Designing a nanobody against a DUF424 family protein

A surface that mixes charged and hydrophobic side chains poses two problems at once. A binder must cover the nonpolar groups, and it must offer partners to the charges that it draws out of water. The site considered here, on a DUF424 family protein from Candidatus Nanopusillus sp., has this character: acidic residues and lysines lie among isoleucine, leucine, valine and phenylalanine. All structures and binding effects below are computed estimates, and none has been tested by experiment.

Target sequence: MRAYINIYESLQGKIITLCDEELLGRTIKQSDMKYNIGEFYKGELVNLSKVDKEFFEDVSSIHAIGKNVIKRLLDIGIINREDLNKVRYIGDVPILLIFYV

Starting nanobody: EVQLVESGGGQVETGGSLRLSCQASGSLDRFSRFAWFRQRPGKEREFVATIYRAGYLTTYGSSVKGRFTISRDNAKSTVYLQMNSLKPEDTAVYYCYAKESGRESWGQGTQVTVSS

Backbone model:
Amino acid sequence: MRAYINIYESLQGKIITLCDEELLGRTIKQSDMKYNIGEFYKGELVNLSKVDKEFFEDVSSIHAIGKNVIKRLLDIGIINREDLNKVRYIGDVPILLIFYV
Amino acid sequence: EVQLVESGGGQVETGGSLRLSCQASGSLDRFSRFAWFRQRPGKEREFVATIYRAGYLTTYGSSVKGRFTISRDNAKSTVYLQMNSLKPEDTAVYYCYAKESGRESWGQGTQVTVSS
Repeated sequence: MRAYINIYESLQGKIITLCDEELLGRTIKQSDMKYNIGEFYKGELVNLSKVDKEFFEDVSSIHAIGKNVIKRLLDIGIINREDLNKVRYIGDVPILLIFYV
Repeated sequence: EVQLVESGGGQVETGGSLRLSCQASGSLDRFSRFAWFRQRPGKEREFVATIYRAGYLTTYGSSVKGRFTISRDNAKSTVYLQMNSLKPEDTAVYYCYAKESGRESWGQGTQVTVSS
């Protein structure tokens, strides 16, 4: 199971994007909503089994799109069951945005 | 507190290569990540590259992607930055950075000068 992972580093923290392999480059639609999964999510293609908790140290926000990346975040304890209430759908594609203060 | 000591800076012509070293005073395995930042003349310090503990994930600033490579040698407690295809805009003081459990450490910096 692979996904695109991108990390935007700064002195103030980091933004991590995760995107299921098959979703990058697609435009997903529901009714009047369109969302293009583009350059913001374009990162390194990695095996999700190697994504662990340490990658998220000092994270400022997590931008996850796809069921596999969201499941991995839950499996490794980065998100909990309450965070699943924040998942939104465009069509059948789940999107989760988490911001830390 | 860890001490980080950079070395390998110097003067090189455009198109040349340099390898920077950052030696840590303890085991690299205690740190979640290491990074290189640089400060160009008259600019704020900016991100260059990061390597995470297991070395599975590296990230690069857009201006250096494809030209620079970050790596580590756990046996020598050393992090490297291989800089290829150097350009005058790469002229800067390069700083090694390490992160451990909310604490960060910086090296003193090493000067890299790329001449036309």

Residues are numbered sequentially along each chain, without an antibody numbering scheme. Each step modifies the template, meaning the best design so far, and is judged against it.

1. The first substitution puts glutamate in place of Thr58, a residue in the binder's CDR2 that only grazes target Glu44. Predicted binding is reduced, and the starting nanobody remains the template. The variant cannot be placed reliably on the target, so its contacts are unknown, although repulsion between the new carboxylate and target Glu44 is a plausible cause.

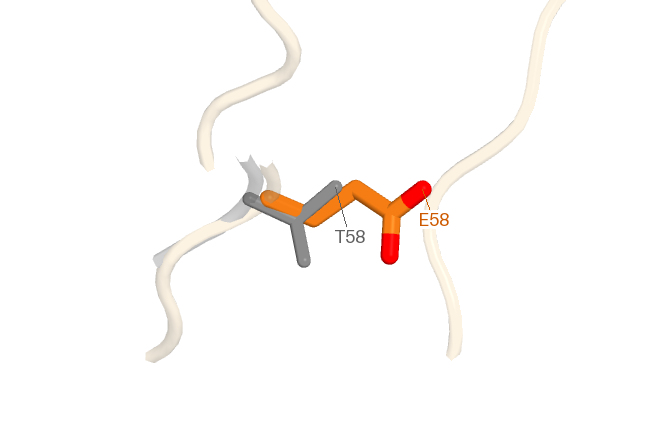
Glutamate in place of binder Thr58, with the old side chain gray and the new one orange; target residues, blue in close-ups, are too distant to appear here. Throughout, dashed lines are the polar contacts of just the one model drawn; the discussion ignores those that don't recur across predictions.

2. CDR2 receives threonine in place of Ala54 and tyrosine in place of Thr59. The alanine has no consistent target contact, while Thr59 rests against target Ile7. Predicted binding is improved, and both substitutions enter the template. Thr54 hydrogen-bonds to target Asp52. Tyr59 hydrogen-bonds to the backbone of target Ile5 and lies across target Ile5, Asn6, Ile7 and Glu44. Elsewhere, binder Arg33 moves its salt bridge from target Asp58 to Glu9, binder Thr50 loses its hydrogen bond to that glutamate, and binder Leu57 reaches target Val46. Broader packing and new hydrogen bonds probably help, but the two substitutions cannot be assessed separately.

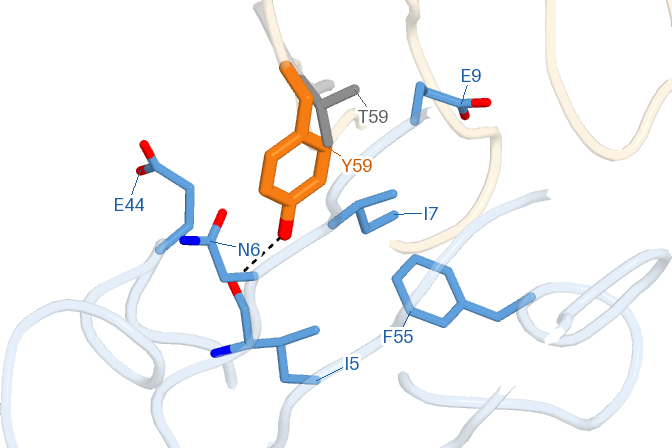
Tyrosine in place of binder Thr59, with target Ile5, Asn6, Ile7 and Glu44.

3. In CDR1, threonine is tried in place of Ser32, which hydrogen-bonds to target Glu57. Predicted binding is essentially unchanged, so the template keeps serine. Threonine preserves the hydrogen bond and adds contact with target Glu54, apparently too little to matter in this setting.

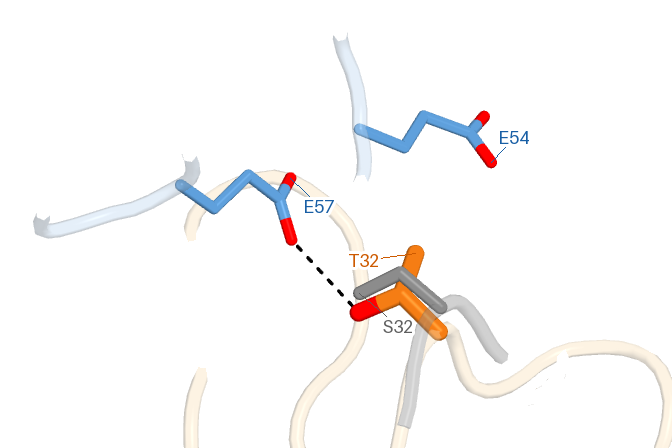
Threonine in place of binder Ser32, beside target Glu54 and Glu57.

4. Leucine goes in place of Tyr59, which covers target Ile5, Asn6, Ile7 and Glu44 and bonds to the Ile5 backbone. The substitution reduces predicted binding and is dropped. No dependable model of the complex results. Leucine is hydrophobic but lacks the flat ring and hydroxyl, which suggests that nonpolar character alone is insufficient here.

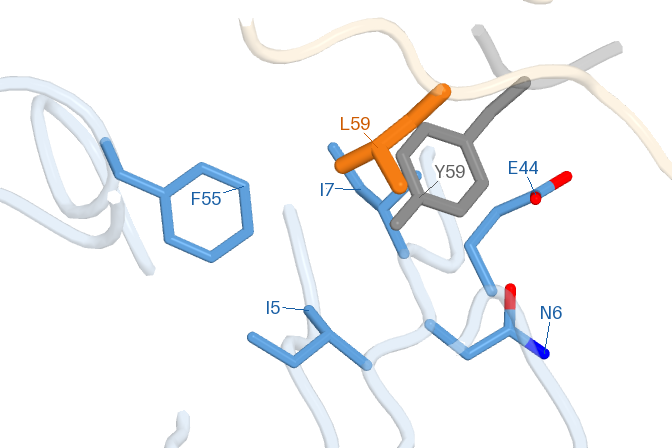
Leucine in place of binder Tyr59, near target Ile5, Ile7 and Glu44.

5. This step tests glutamate in place of Tyr59, against the same target strand residues. Predicted binding is greatly reduced, and tyrosine stays. The bound arrangement is uncertain, but glutamate would remove the aromatic surface and bring a negative charge near target Ile7 and Glu44, neither a favorable neighbor.

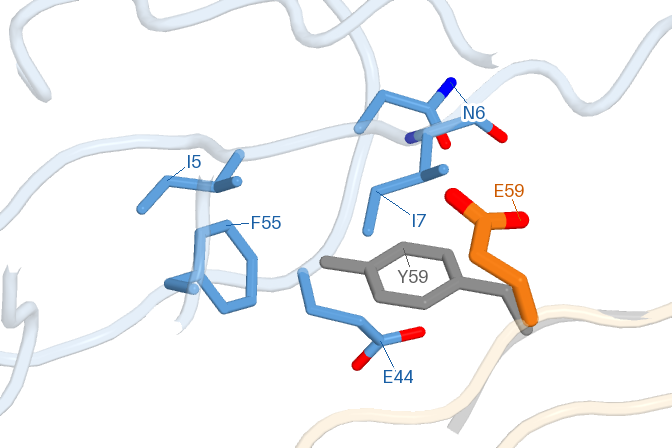
Glutamate in place of binder Tyr59, laid onto the template's pose, with target Ile5, Ile7 and Glu44.

6. Arginine is introduced in place of Tyr52, a CDR2 residue that sits against target Ile7 and Phe55 and hydrogen-bonds to target Lys14. The result is a large reduction in predicted binding, and the template stands. With no reliable complex to inspect, a reasonable inference is that a positive charge suits neither the hydrophobic pair nor the lysine.

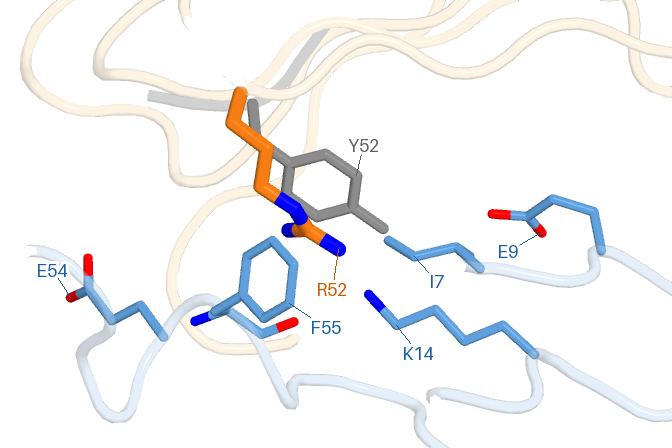
Arginine in place of binder Tyr52, laid onto the template's pose, with target Ile7, Lys14 and Phe55.

7. Next comes tryptophan in place of Tyr52, changing the ring that meets target Ile7, Lys14 and Phe55. Predicted binding is sharply reduced, so tyrosine is retained. The variant has no well-defined position on the target. The larger indole may fit poorly, and it cannot reproduce the geometry of the tyrosine hydroxyl.

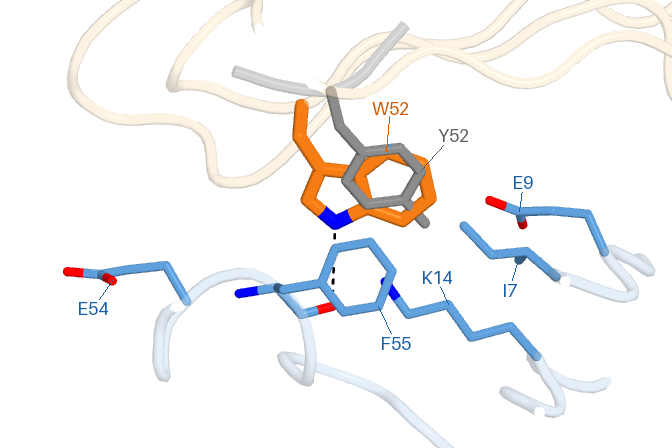
Tryptophan in place of binder Tyr52, among target Ile7, Glu9, Lys14 and Phe55.

8. Valine in place of Thr50 in CDR2 is combined with arginine in place of Lys99 in CDR3. Thr50 now has no steady partner, whereas Lys99 touches target Glu57 and forms a salt bridge with target Asp58. Together they improve predicted binding and are carried forward. Val50 only brushes target Glu9, Arg99 keeps the salt bridge, and binder Arg33 regains its own bridge to target Asp58. The broad guanidinium group may serve this acidic loop better than a lysine amine, though valine could also contribute.

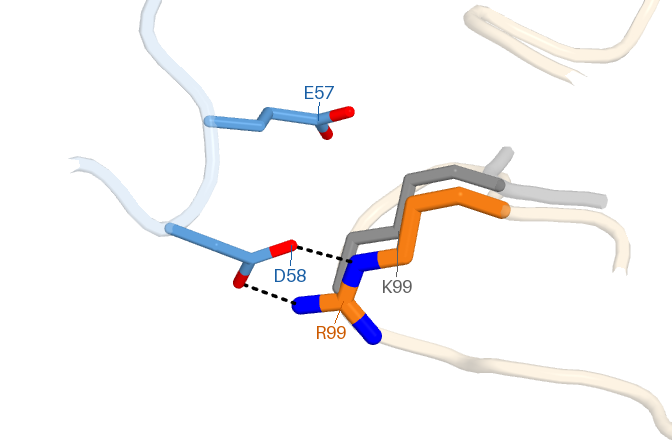
Arginine in place of binder Lys99, with target Glu57 and Asp58.

9. The binder takes histidine in place of Ser32 and tryptophan in place of Tyr59. The serine hydrogen-bonds to target Glu57, while the tyrosine bonds to the backbone of target Ile5 and contacts target Asn6, Ile7 and Glu44. Predicted binding is reduced, and neither is kept. Trp59 still covers the strands, but both hydrogen bonds disappear, and His32 scarcely reaches the acidic loop. Target Glu54 gains contacts with binder Thr54 but loses its salt bridge to binder Arg53, and some packing on target Leu11 and Phe55 is lost. The losses presumably outweigh the gains.

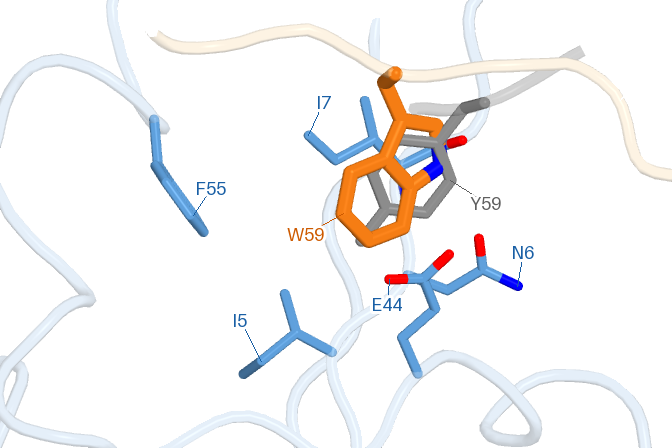
Tryptophan in place of binder Tyr59, with target Ile5, Asn6, Ile7 and Glu44.

10. Threonine is again put in place of Ser32, the hydrogen-bond partner of target Glu57, now in a template carrying Val50 and Arg99. Predicted binding is improved, and Thr32 is adopted. It keeps the hydrogen bond while packing against both target Glu54 and Glu57. The contrast with step 3 suggests that the added methyl group's value depends on its surroundings, perhaps because Arg99 engages the same target loop.

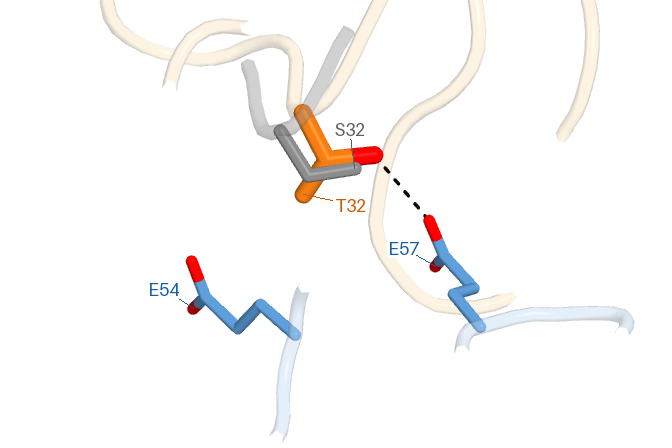
Threonine in place of binder Ser32, with target Glu54 and Glu57.

11. Tryptophan in place of Tyr52 is paired with asparagine in place of Ser101 in CDR3. The tyrosine contacts target Ile7 and Phe55 and hydrogen-bonds to target Glu9 and Lys14; the serine just reaches target Glu57. Predicted binding is greatly reduced, and the pair is discarded. No trustworthy contacts emerge, but step 7 suggests that the tryptophan is enough to explain the loss.

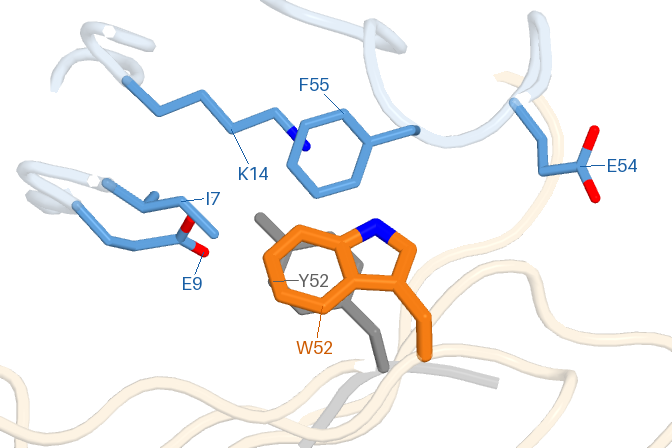
Tryptophan in place of binder Tyr52, near target Ile7, Glu9, Lys14 and Phe55.

12. Threonine returns in place of both Val50, which skims target Glu9, and Tyr59, which spans the target strands from Ile5 to Glu44. A large reduction in predicted binding follows, leaving the template as it was. Thr50 touches as lightly as valine did, whereas Thr59 contacts only target Ile7. The salt bridge from binder Arg33 to target Glu9 also goes, along with some packing on target Leu11 and Val46, although binder Tyr56 gains contact with target Lys50. The missing ring is the likelier cause, but this step does not isolate it.

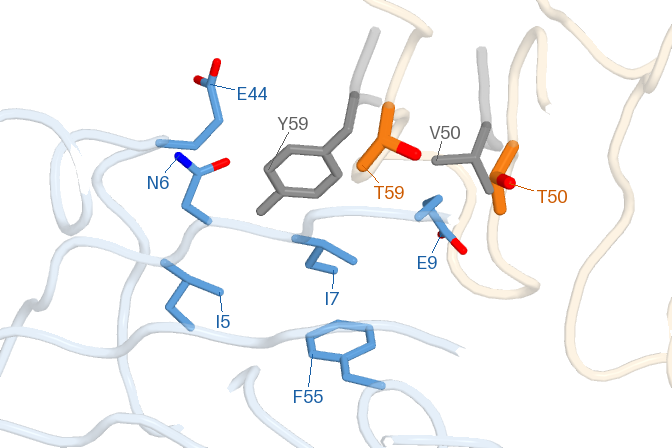
Threonines in place of binder Val50 and Tyr59, with target Ile5, Ile7, Glu9 and Glu44.

13. Leucine is set in place of Gly55, a CDR2 residue with no persistent target contact. This improves predicted binding, and Leu55 joins the template. Its side chain lies against target Val46 and Lys50, while binder Thr54 gains packing on target Phe55 and binder Leu57 on target Glu44. Leucine probably extends the hydrophobic interface, since both valine and the hydrocarbon stem of lysine offer nonpolar surface.

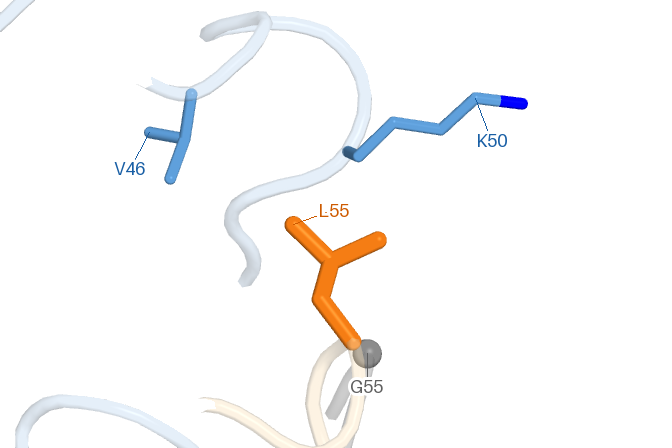
Leucine in place of binder Gly55, beside target Val46 and Lys50.

14. Histidines go in place of Val50 and Tyr52. The valine lightly touches target Glu9, and the tyrosine engages target Ile7, Glu9, Lys14 and Phe55. Predicted binding is strongly reduced, so both are rejected. The complex is too uncertain to interpret directly. The smaller, more polar imidazole may fail to span the tyrosine's partners, and His50 could add crowding.

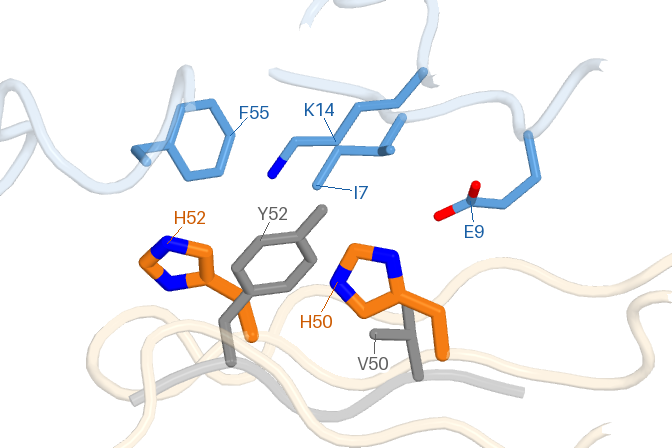
Histidines in place of binder Val50 and Tyr52, with target Ile7, Glu9, Lys14 and Phe55.

15. Isoleucine in place of Tyr52 accompanies lysine in place of Ser101. The tyrosine has the same partners as before, and the serine makes marginal contact with target Glu57. The pair greatly reduces predicted binding and is set aside. No convincing bound arrangement is found. Isoleucine cannot supply the tyrosine's side-chain hydrogen bonds, a likely cost, while the effect of the lysine alone remains unknown.

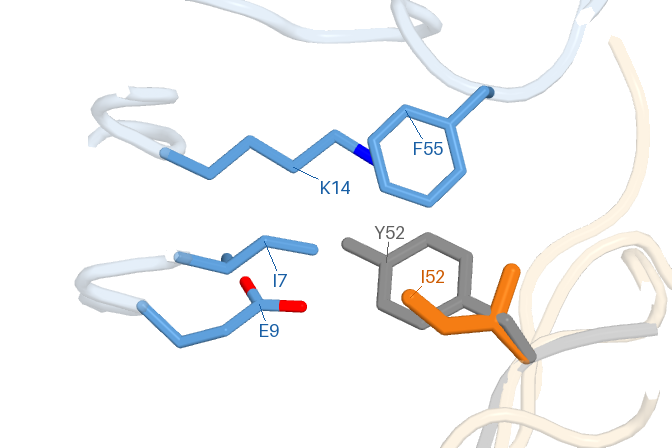
Isoleucine in place of binder Tyr52, among target Ile7, Glu9, Lys14 and Phe55.

16. This step puts threonine in place of Tyr59 and lysine in place of Arg99. The tyrosine covers target Ile5, Asn6, Ile7 and Glu44, and the arginine forms salt bridges with target Glu57 and Asp58. Predicted binding is much reduced, and the template is kept. Thr59 contacts only target Ile7, bonding to its backbone instead of that of Ile5. Lys99 bridges only to target Asp58, and binder Leu57 loses target Glu44 and Val46. Diminished packing and charge pairing may both contribute.

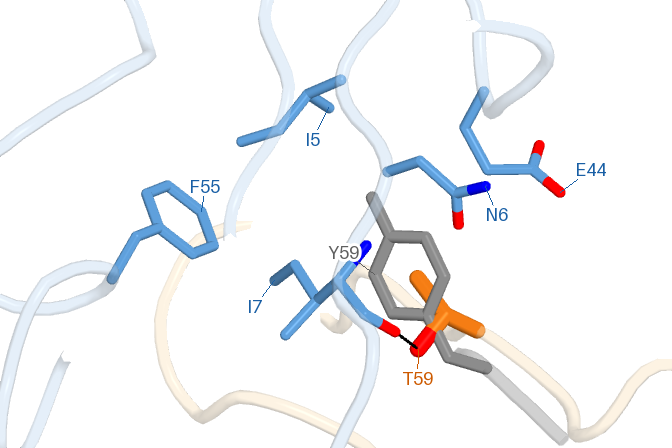
Threonine in place of binder Tyr59, with target Ile5, Asn6, Ile7 and Glu44.

17. Proline in place of Tyr52 is tested with tryptophan in place of Tyr59. Both tyrosines touch target Ile7, the first hydrogen-bonding to target Glu9 and Lys14 and the second to the backbone of target Ile5. Predicted binding is greatly reduced, and neither substitution is adopted. The variant's placement is unresolved. Both hydroxyls are gone, and proline may also distort the CDR2 backbone.

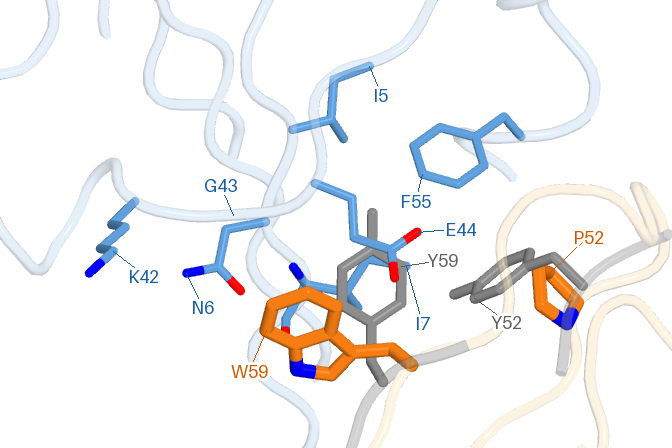
Proline in place of binder Tyr52 and tryptophan in place of binder Tyr59, near target Ile5, Ile7, Glu44 and Phe55.

The best design overall is the template from step 13, with predicted binding greatly improved over the start. It carries the new residues Thr32, Val50, Thr54, Leu55, Tyr59 and Arg99, and its interface is modeled with confidence.

Final nanobody: EVQLVESGGGQVETGGSLRLSCQASGSLDRFTRFAWFRQRPGKEREFVAVIYRTLYLTYYGSSVKGRFTISRDNAKSTVYLQMNSLKPEDTAVYYCYARESGRESWGQGTQVTVSS

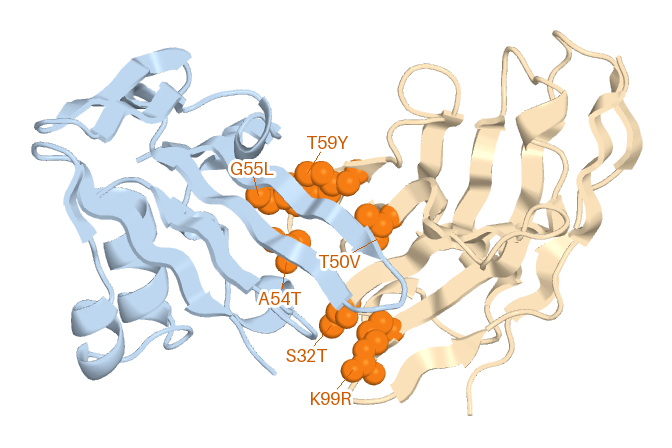
The whole final complex, with the target pale blue, the binder pale orange and the side chains that differ from the start as orange spheres.

The predictions favor a binder with tyrosines at positions 52 and 59, each combining ring packing on target Ile7 with hydrogen bonding. Around them, leucines at binder positions 55 and 57 cover target Val46, and framework residues Phe37, Arg45 and Trp106 meet target Leu11.

For the target's acidic residues, the favored partners are arginines and small hydroxyl-bearing side chains. Binder Arg33 and Arg99 pair with target Glu57 and Asp58, Arg33 also reaches target Glu9, and binder Arg53 pairs with target Glu54. Binder Thr32 and Thr54 hydrogen-bond to target Glu57 and Asp52, respectively. The individual value of Val50, Thr54 and Arg99 is uncertain, because each was changed only alongside another residue.

The predictions argue against glutamate at binder positions 58 and 59, near target Glu44, and against arginine at position 52, near target Lys14. Most consistently, they disfavor replacing either tyrosine, even with another aromatic residue.